# Interface changes in a nanobody against glutathione S-transferase

Target, a glutathione S-transferase from Pseudomonadota: MILHDLSAGMHPRRVRIFMAEKGISIERREVDAAGGANALPDFLRLNPLGKLPVLELDDGSAIAESLAICRYLEALHPQPPLMGQTPQGSAHIEMWTLRMDHELSQPIALAFVHSSDFYRGRVEQVPEVAGWARNRALQTMAWLDGELAERSHIAGDDYTLADIVAQCACVLGKAVGLRIPPEMTNLSRWFAQVSARPTARA

Starting binder, a 118-residue nanobody: EVKLVESGGGLVQPGGSLRLSCAASGFSVSDSLMGWYRQTPGKQRDLVADIIPDEFTNYGDSVKGRFTISRDNTKNTVYLQMNSLKPEDTAVYYCAADHLYEVDDEYWGQGTQVTVSS

Predicted starting complex, target first:
């Protein structure tokens, strides 16, 4: 298998951390997204949306979407469990994973698309959208700070894919001027805790 | 133990170029949001450019197309290439680091003066 990767990307980083937590080694191939390699026919055959990451299987088929890749890898390597072991536990972790993806990662990514120089000339950038998106992410952080008053991790007491998604989002948030406010002491404690894991730098 | 040392400032004519350097010690630039800021007397520091690990850069509106931020992980150094300099670019330029995996862990250099004058 080959993981088509973008080292700086928020979504590919989810898969690298996931693999590191499971002790999985997959050949990684960096895609020159800045140079447009993800828009070329050879890459679009793997993912017609031109997005990273993509897991290329040995039969030449491909799995796109970082969370789908993690689901596939969980099925192949169930230990340590990052996505639950019972129907209710798995649904609970998925609920929080999707909450982090939709309510935290997506606003931060939207802020990045509309404010970063990487996207200058690639999209019509609207500064007011970036501002709105940053405010939505701050609202999620405030809500999440309250949630973390009573538990150590995003979905409960265990480290899961939900923590991976949220941590990757918070790291990209710095690139859009969005830091965890210091008064959000529970979120700050959580971020320090998950970022201290050796796998956080995968 | 964390230290940021700026160099490369000076006096330059309008339309000229300078390259600023920020040598980091006590941490890795590859784990940090690295940035250049500038300040004129009586004003707050303004973002000039920043870079997160590997690729993603941002620029202040007044410097886009003229300034380029880059980094060299092997020298643990961040650069600001400043082209087509204008008198309005005259300021003290500061290097800053914000460790990506830490809350409120921001460091600043002492600054280097850039003066654009005929």
């Amino acid at each position: 298998m080959i993981l088509h990767d973008l080292s700086a990307g928020m979504h590919p980083r989810r898969v690298r951390i996931f693999m590191a937590e499971k002790g999985i080694s997959i050949e990684r191939r960096e895609v020159d997204a800045a140079g447009g390699a993800n828009a070329l026919p050879d890459f679009l055959r793997l993912n017609p949306l031109g997005k990273l990451p993509v897991l290329e299987l040995d039969d030449g088929s491909a799995i796109a979407e970082s969370l789908a890749i993690c689901r596939y890898l969980e099925a192949l390597h169930p230990q340590p469990p990052l996505m639950g072991q019972t129907p209710q536990g798995s649904a609970h972790i998925e609920m929080w994973t999707l909450r982090m993806d939709h309510e935290l990662s997506q606003p931060i990514a939207l802020a990045f698309v509309h404010s970063s120089d990487f996207y200058r000339g690639r999209v019509e950038q609207v500064p007011e959208v970036a501002g709105w998106a940053r405010n939505r992410a701050l609202q999620t952080m405030a809500w999440l700070d309250g949630e973390l008053a009573e538990r150590s991790h995003i979905a409960g007491d265990d480290y899961t894919l939900a923590d991976i998604v949220a941590q990757c989002a918070c790291v990209l948030g710095k690139a859009v001027g969005l830091r965890i406010p210091p008064e959000m002491t529970n979120l700050s404690r959580w971020f320090a805790q998950v970022s201290a894991r050796p796998t956080a730098r995968a | 133990e964390v230290k940021l040392v700026e160099s490369g400032g000076g006096l330059v004519q309008p339309g000229g170029s300078l390259r600023l350097s920020c040598a980091a010690s006590g941490f890795s630039v590859s784990d940090s949001l690295m940035g250049w800021y500038r300040q004129t007397p009586g004003k707050q520091r303004d973002l000039v450019a920043d870079i997160i690990p590997d690729e993603f850069t941002n620029y202040g509106d007044s410097v886009k197309g003229r300034f380029t931020i880059s980094r060299d992980n092997t020298k643990n150094t961040v650069y600001l290439q400043m082209n087509s300099l204008k008198p309005e670019d005259t300021a003290v330029y500061y290097c800053a680091a914000d460790h990506l995996y830490e809350v409120d862990d921001e460091y600043w250099g002492q600054g280097t003066q850039v003066t654009v004058s005929s």

Every structure and binding outcome here was computed, and none was measured. Residues were numbered sequentially along each chain, not by an antibody scheme.

In the starting model, the binder's CDR2 loop lay against target Ala8, Phe112, Asp117, Phe118 and Ala175. CDR3 covered target Val171, Lys174, Ser188 and Phe191 and formed salt bridges with Lys174 and Arg179. CDR1 reached target Lys174 and Arg201. A script chose the changes, building each candidate from the best design so far.

## CDR2 and CDR3 contacts

The first candidate combined p.Tyr59His, p.Asp98Tyr, p.Glu102His and p.Val103Ala. What these changes did was reduce predicted binding sharply relative to the starting design. Binder Asp98 had formed salt bridges with target Lys174 and Arg179, and binder Val103 had rested on target Ser188 and Phe191. Binder Tyr59 and Glu102 had made backbone hydrogen bonds to target Asp117 and Lys174, respectively. Losing an acid beside two basic residues may have hurt, but the candidate could not be placed reliably, and no single change could be blamed.

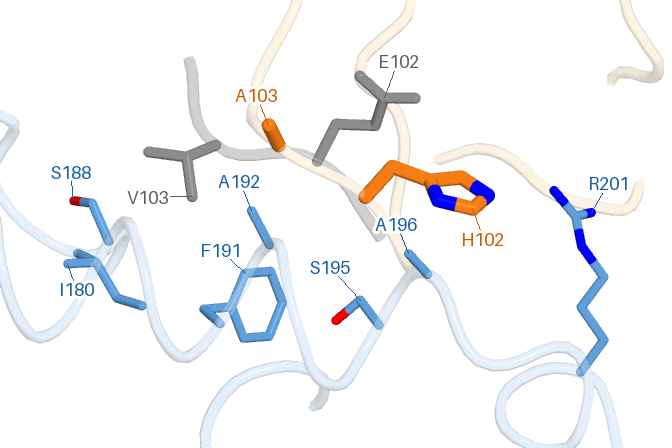
Binder changes p.Val103Ala and p.Glu102His near target Ser188, Phe191 and Ala192, with old side chains gray, new ones orange and target residues blue. The close-ups each come from a single predicted structure, whose polar contacts are dashed; the description keeps to bonds found in a majority of the models.

The binder carrying p.Asp54Phe roughly matched the starting design in predicted binding. The aspartate had only grazed target Ser7 and Ala8, whereas the phenylalanine packed against both. The extra contact brought no clear benefit, and the change was not kept.

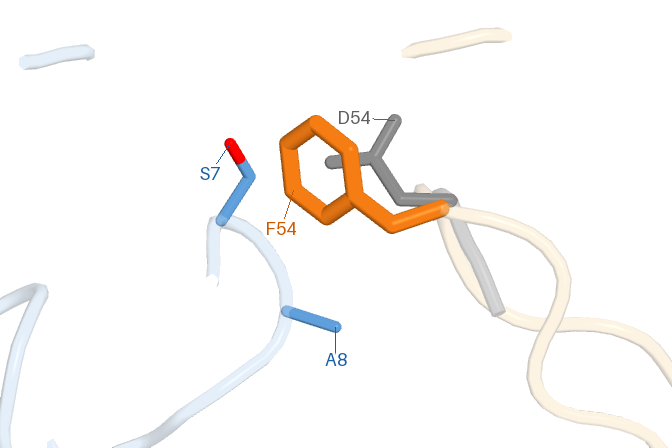
Binder change p.Asp54Phe beside target Ser7 and Ala8.

The change p.Phe56Thr was expected to lower affinity greatly. Binder Phe56 had sat against target Ala8, Phe112 and Phe118, and with threonine no dependable binding arrangement emerged. A small, polar side chain probably could not replace the ring on this hydrophobic patch.

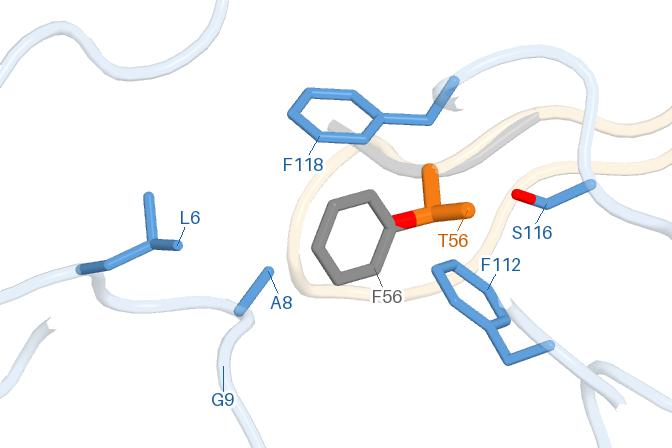
Binder change p.Phe56Thr, overlaid on the earlier pose, with target Ala8, Phe112 and Phe118.

With p.Glu55Ser, p.Phe56Ile, p.Asn58Tyr and p.Asp104Phe, the complex was predicted to form less readily than with the starting design. The binder sat differently, with Ile56 against target Ser115 instead of the aromatic patch. Binder Asn58 had hydrogen-bonded to the backbone of target Ala175; its tyrosine replacement bonded to the backbone of target Val176 and touched Arg134, Val176 and Gly177. Binder Ser55 and Phe104 found no stable partners. The new contacts apparently did not offset what was lost, and the set was dropped.

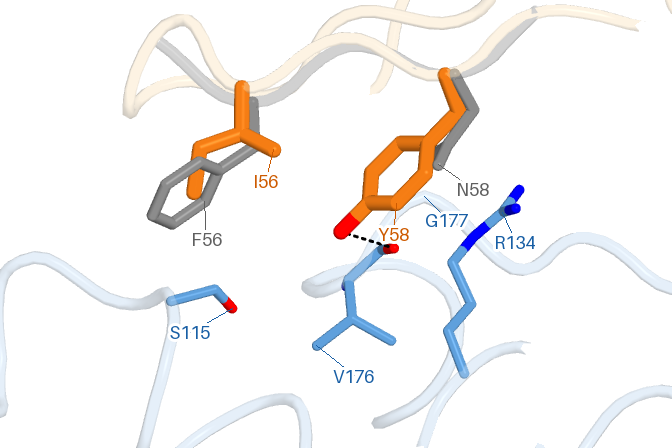
Binder changes p.Asn58Tyr and p.Phe56Ile with target Ser115, Arg134, Val176 and Gly177, the old binder overlaid on the new pose.

A quick pass on p.Tyr101Arg predicted a large loss of binding. Binder Tyr101 had packed against target Val171 and Arg201, while the arginine candidate had no trustworthy placement. The change removed a ring and put a positive charge near a target arginine, either of which could have been costly.

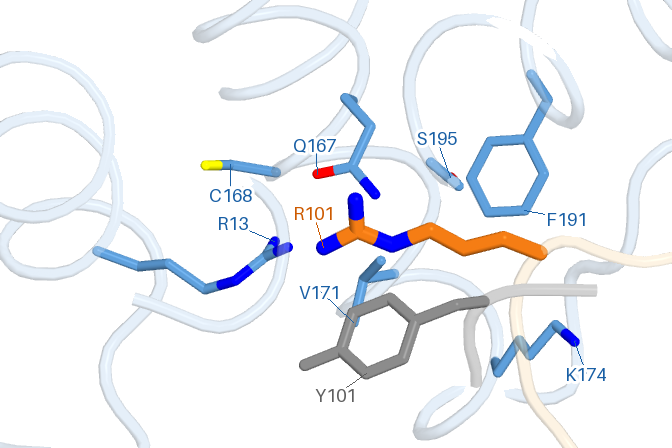
Binder change p.Tyr101Arg, overlaid on the earlier pose, with target Arg13, Val171 and Lys174.

The next candidate carried p.Glu55Val, p.Phe56Lys, p.Tyr59Ile and p.Asp104Phe. Their net effect was to leave predicted binding far below that of the starting design. The model was too uncertain to give new contacts. A charged lysine seemed a poor substitute for the ring that had met target Phe112 and Phe118, though its effect was not isolated.

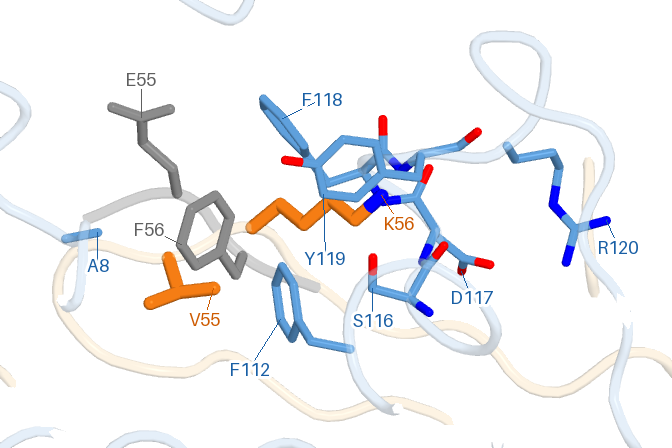
Binder changes p.Phe56Lys and p.Glu55Val, overlaid on the earlier pose, with target Ala8, Phe112 and Phe118.

## The helix around target Lys174

The binder carrying p.Leu33Tyr, p.Asn58Ser, p.Asp98Thr and p.Leu100Phe was predicted to underperform the starting design by a wide margin. Binder Leu33, Asp98 and Leu100 had all packed around target Lys174. Two bulkier rings might have crowded that lysine just as its acidic partner was removed, but without a credible pose this remained a guess.

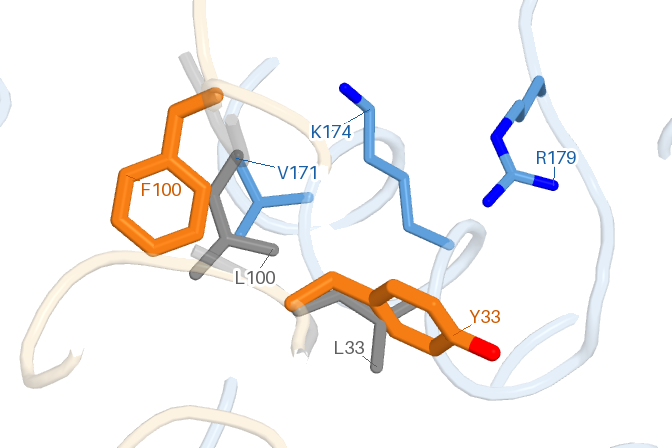
Binder changes p.Leu100Phe and p.Leu33Tyr, overlaid on the earlier pose, with target Val171, Lys174 and Arg179.

## CDR2 beside target Ala8 and Phe118

The change p.Phe56Met was expected to lower affinity severely, so the starting design remained the best design so far. No convincing arrangement replaced the ring's contacts with target Ala8, Phe112 and Phe118. Taken with the threonine result, this suggested that hydrophobicity alone was insufficient and that the flat aromatic shape mattered.

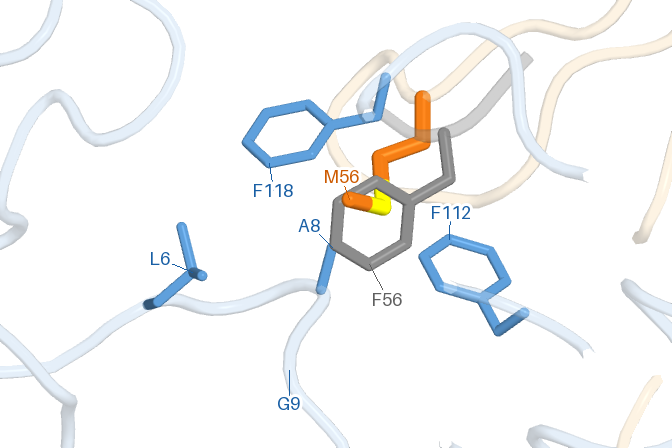
Binder change p.Phe56Met among target Leu6, Ala8, Phe112 and Phe118.

Upon p.Glu55Pro, the complex was predicted to form more readily, and this candidate became the best design so far. Binder Glu55 had lain near the like charge of target Glu30, whereas proline packed against target Phe118. Relief of repulsion, the new nonpolar contact and a stiffer loop could each have contributed. Serine and valine had also removed the charge, but only in candidates that lost binder Phe56 as well.

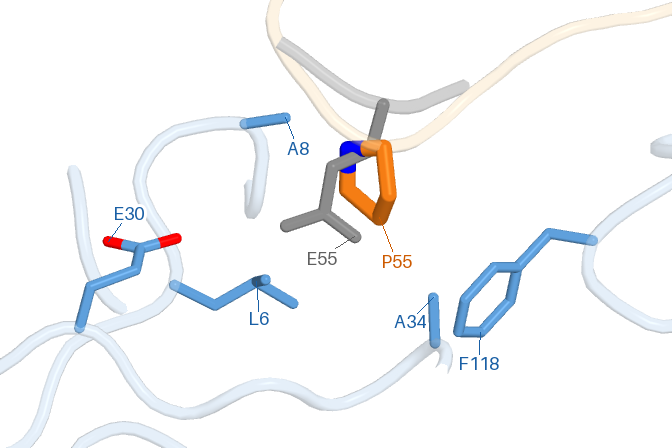
Binder change p.Glu55Pro with target Glu30, Ala34 and Phe118.

A quick pass on p.Pro53Gly predicted a large gain in binding over the Pro55 design, and the change was carried forward. Both the old and new residues only brushed target Ala8, so their own contacts did not explain the result. Elsewhere, binder Ile52 gained contact with target Leu172, and binder Phe56 with target Leu6. Glycine's backbone freedom may have let these neighbours settle more closely.

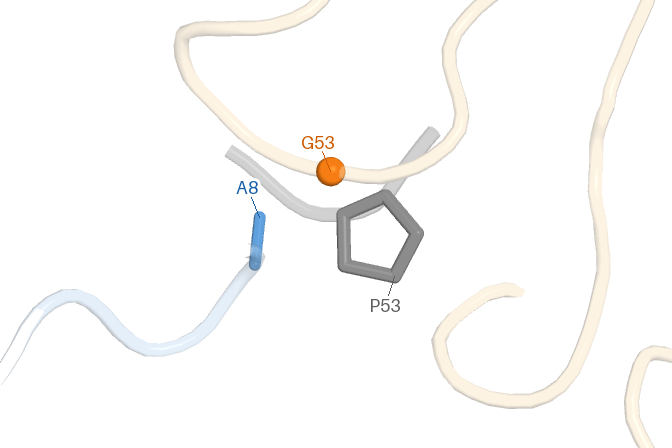
Binder change p.Pro53Gly beside target Ala8.

## Target Lys174, Arg201 and their surroundings

What p.Glu102Thr did, essentially, was leave predicted binding level with the best design so far, and it was not adopted. The backbone hydrogen bond to target Lys174 persisted with either residue, which plausibly explained the tolerance.

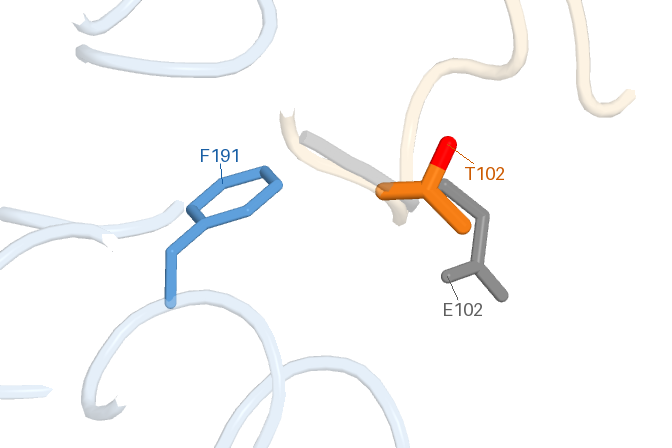
Binder change p.Glu102Thr near target Phe191.

The binder carrying p.Asp31Glu about matched the best design so far in modelled binding. The longer acid preserved the salt bridge with target Arg201 and added packing against it. Either length seemed to serve, and binder Asp31 stayed.

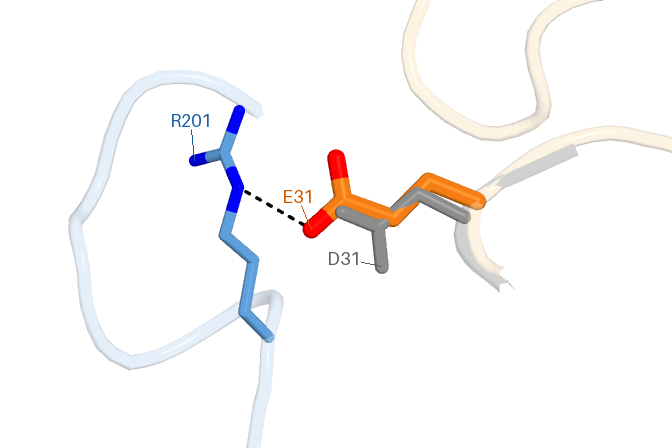
Binder change p.Asp31Glu beside target Arg201.

Together, p.Leu33Gly, p.Pro55Ala, p.Tyr59Asp and p.Tyr101Thr were expected to lower affinity steeply. In the best design so far, binder Leu33 had touched target Lys174, binder Pro55 target Ala34 and Phe118, binder Tyr59 target Asp117, and binder Tyr101 target Val171 and Arg201. Shrinking all four probably stripped away packing across the site. The candidate could not be positioned with confidence and was dropped.

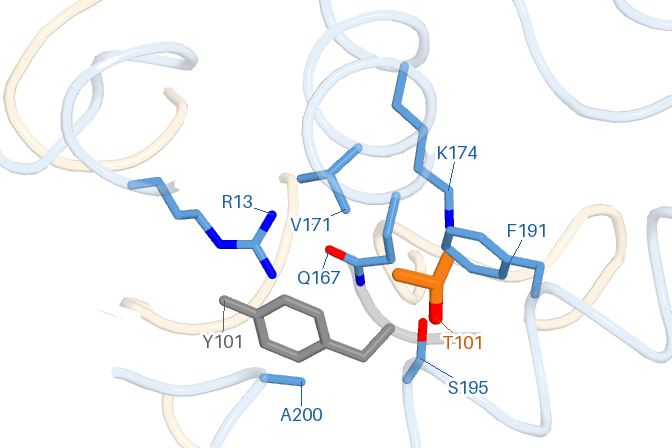
Binder change p.Tyr101Thr, overlaid on the earlier pose, with target Arg13, Val171 and Phe191.

Upon p.Asp98Glu, the complex was predicted to form about as readily as with the best design so far. Glutamate retained the salt bridges to target Lys174 and Arg179 and added packing on the latter. Binder Lys64 regained a salt bridge with target Asp117 seen in the starting model, and binder Leu100 gained a backbone hydrogen bond to target Lys174. These additions gave no clear advantage, and the change was not kept.

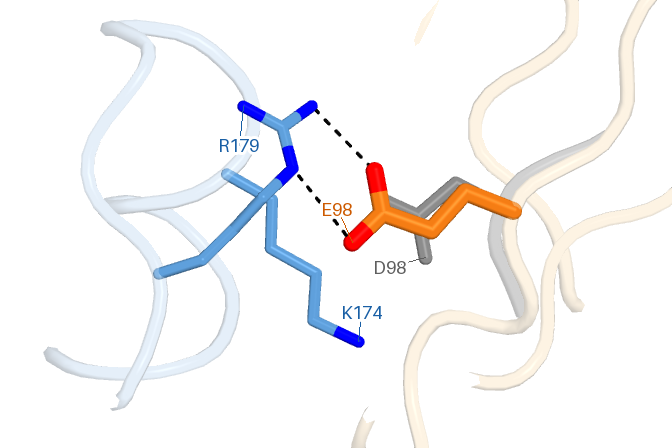
Binder change p.Asp98Glu with target Lys174 and Arg179.

A quick pass on p.Leu33Ile, p.Ile52Leu, p.His99Leu and p.Glu102Thr predicted better binding than the best design so far, and all four were kept. Binder position 33 stayed on target Lys174 and now also reached Ala175. Binder position 52 moved from target Leu172 and Ala175 to Phe112, while binder positions 99 and 102 retained their backbone hydrogen bonds to target Lys174.

Elsewhere, binder Tyr59 traded packing on target Asp117 for a backbone hydrogen bond, binder Lys64 paired with that same aspartate, and binder Tyr101 reached target Arg13. Binder Asn58 lost its bond to target Ala175, and binder Asp98 no longer packed against target Lys174. A better nonpolar fit was a plausible cause, but no change could be credited individually. Only p.Glu102Thr had been tried alone, with a neutral result.

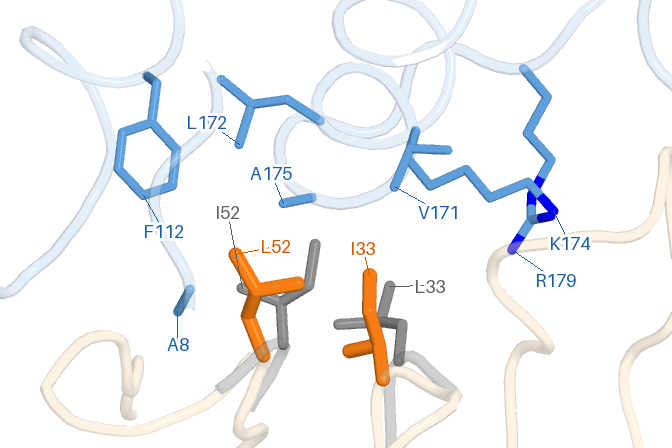
Binder changes p.Ile52Leu and p.Leu33Ile with target Phe112, Leu172, Lys174 and Ala175.

## The whole interface

The best design overall carried p.Leu33Ile, p.Ile52Leu, p.Pro53Gly, p.Glu55Pro, p.His99Leu and p.Glu102Thr. It was predicted to bind far better than the starting design, and its interface was modelled with confidence.

Final sequence: EVKLVESGGGLVQPGGSLRLSCAASGFSVSDSIMGWYRQTPGKQRDLVADILGDPFTNYGDSVKGRFTISRDNTKNTVYLQMNSLKPEDTAVYYCAADLLYTVDDEYWGQGTQVTVSS

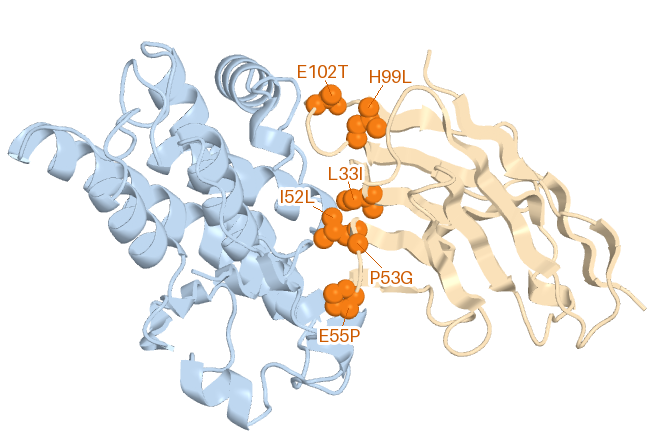
The whole final complex, with the target pale blue, the binder pale orange and side chains that differ from the start as orange spheres.

The predictions favored two aromatic anchors: binder Phe56 on target Leu6, Ala8, Phe112 and Phe118, and binder Tyr101 on target Arg13, Val171 and Arg201. In CDR2 they favored a flexible glycine at 53 and proline in place of the acid at 55. Branched nonpolar side chains suited binder positions 33, 52, 100 and 103, although none of these positions was changed alone.

The favored design also matched the target's charges. Binder Asp31 faced target Arg201, binder Asp98, Asp104 and Glu106 faced target Arg179, and binder Lys64 faced target Asp117. Either acid served at binder positions 31 and 98, while positions 99 and 102 bonded through the backbone and accepted different side chains.

The predictions argued against threonine or methionine at binder position 56 and arginine at 101. Less specifically, they disfavored combinations that removed the acid at 98 or shrank several packing residues at once. Extra contacts alone did not guarantee better predicted binding, and the large gain from a single change came at a loop residue that scarcely met the target.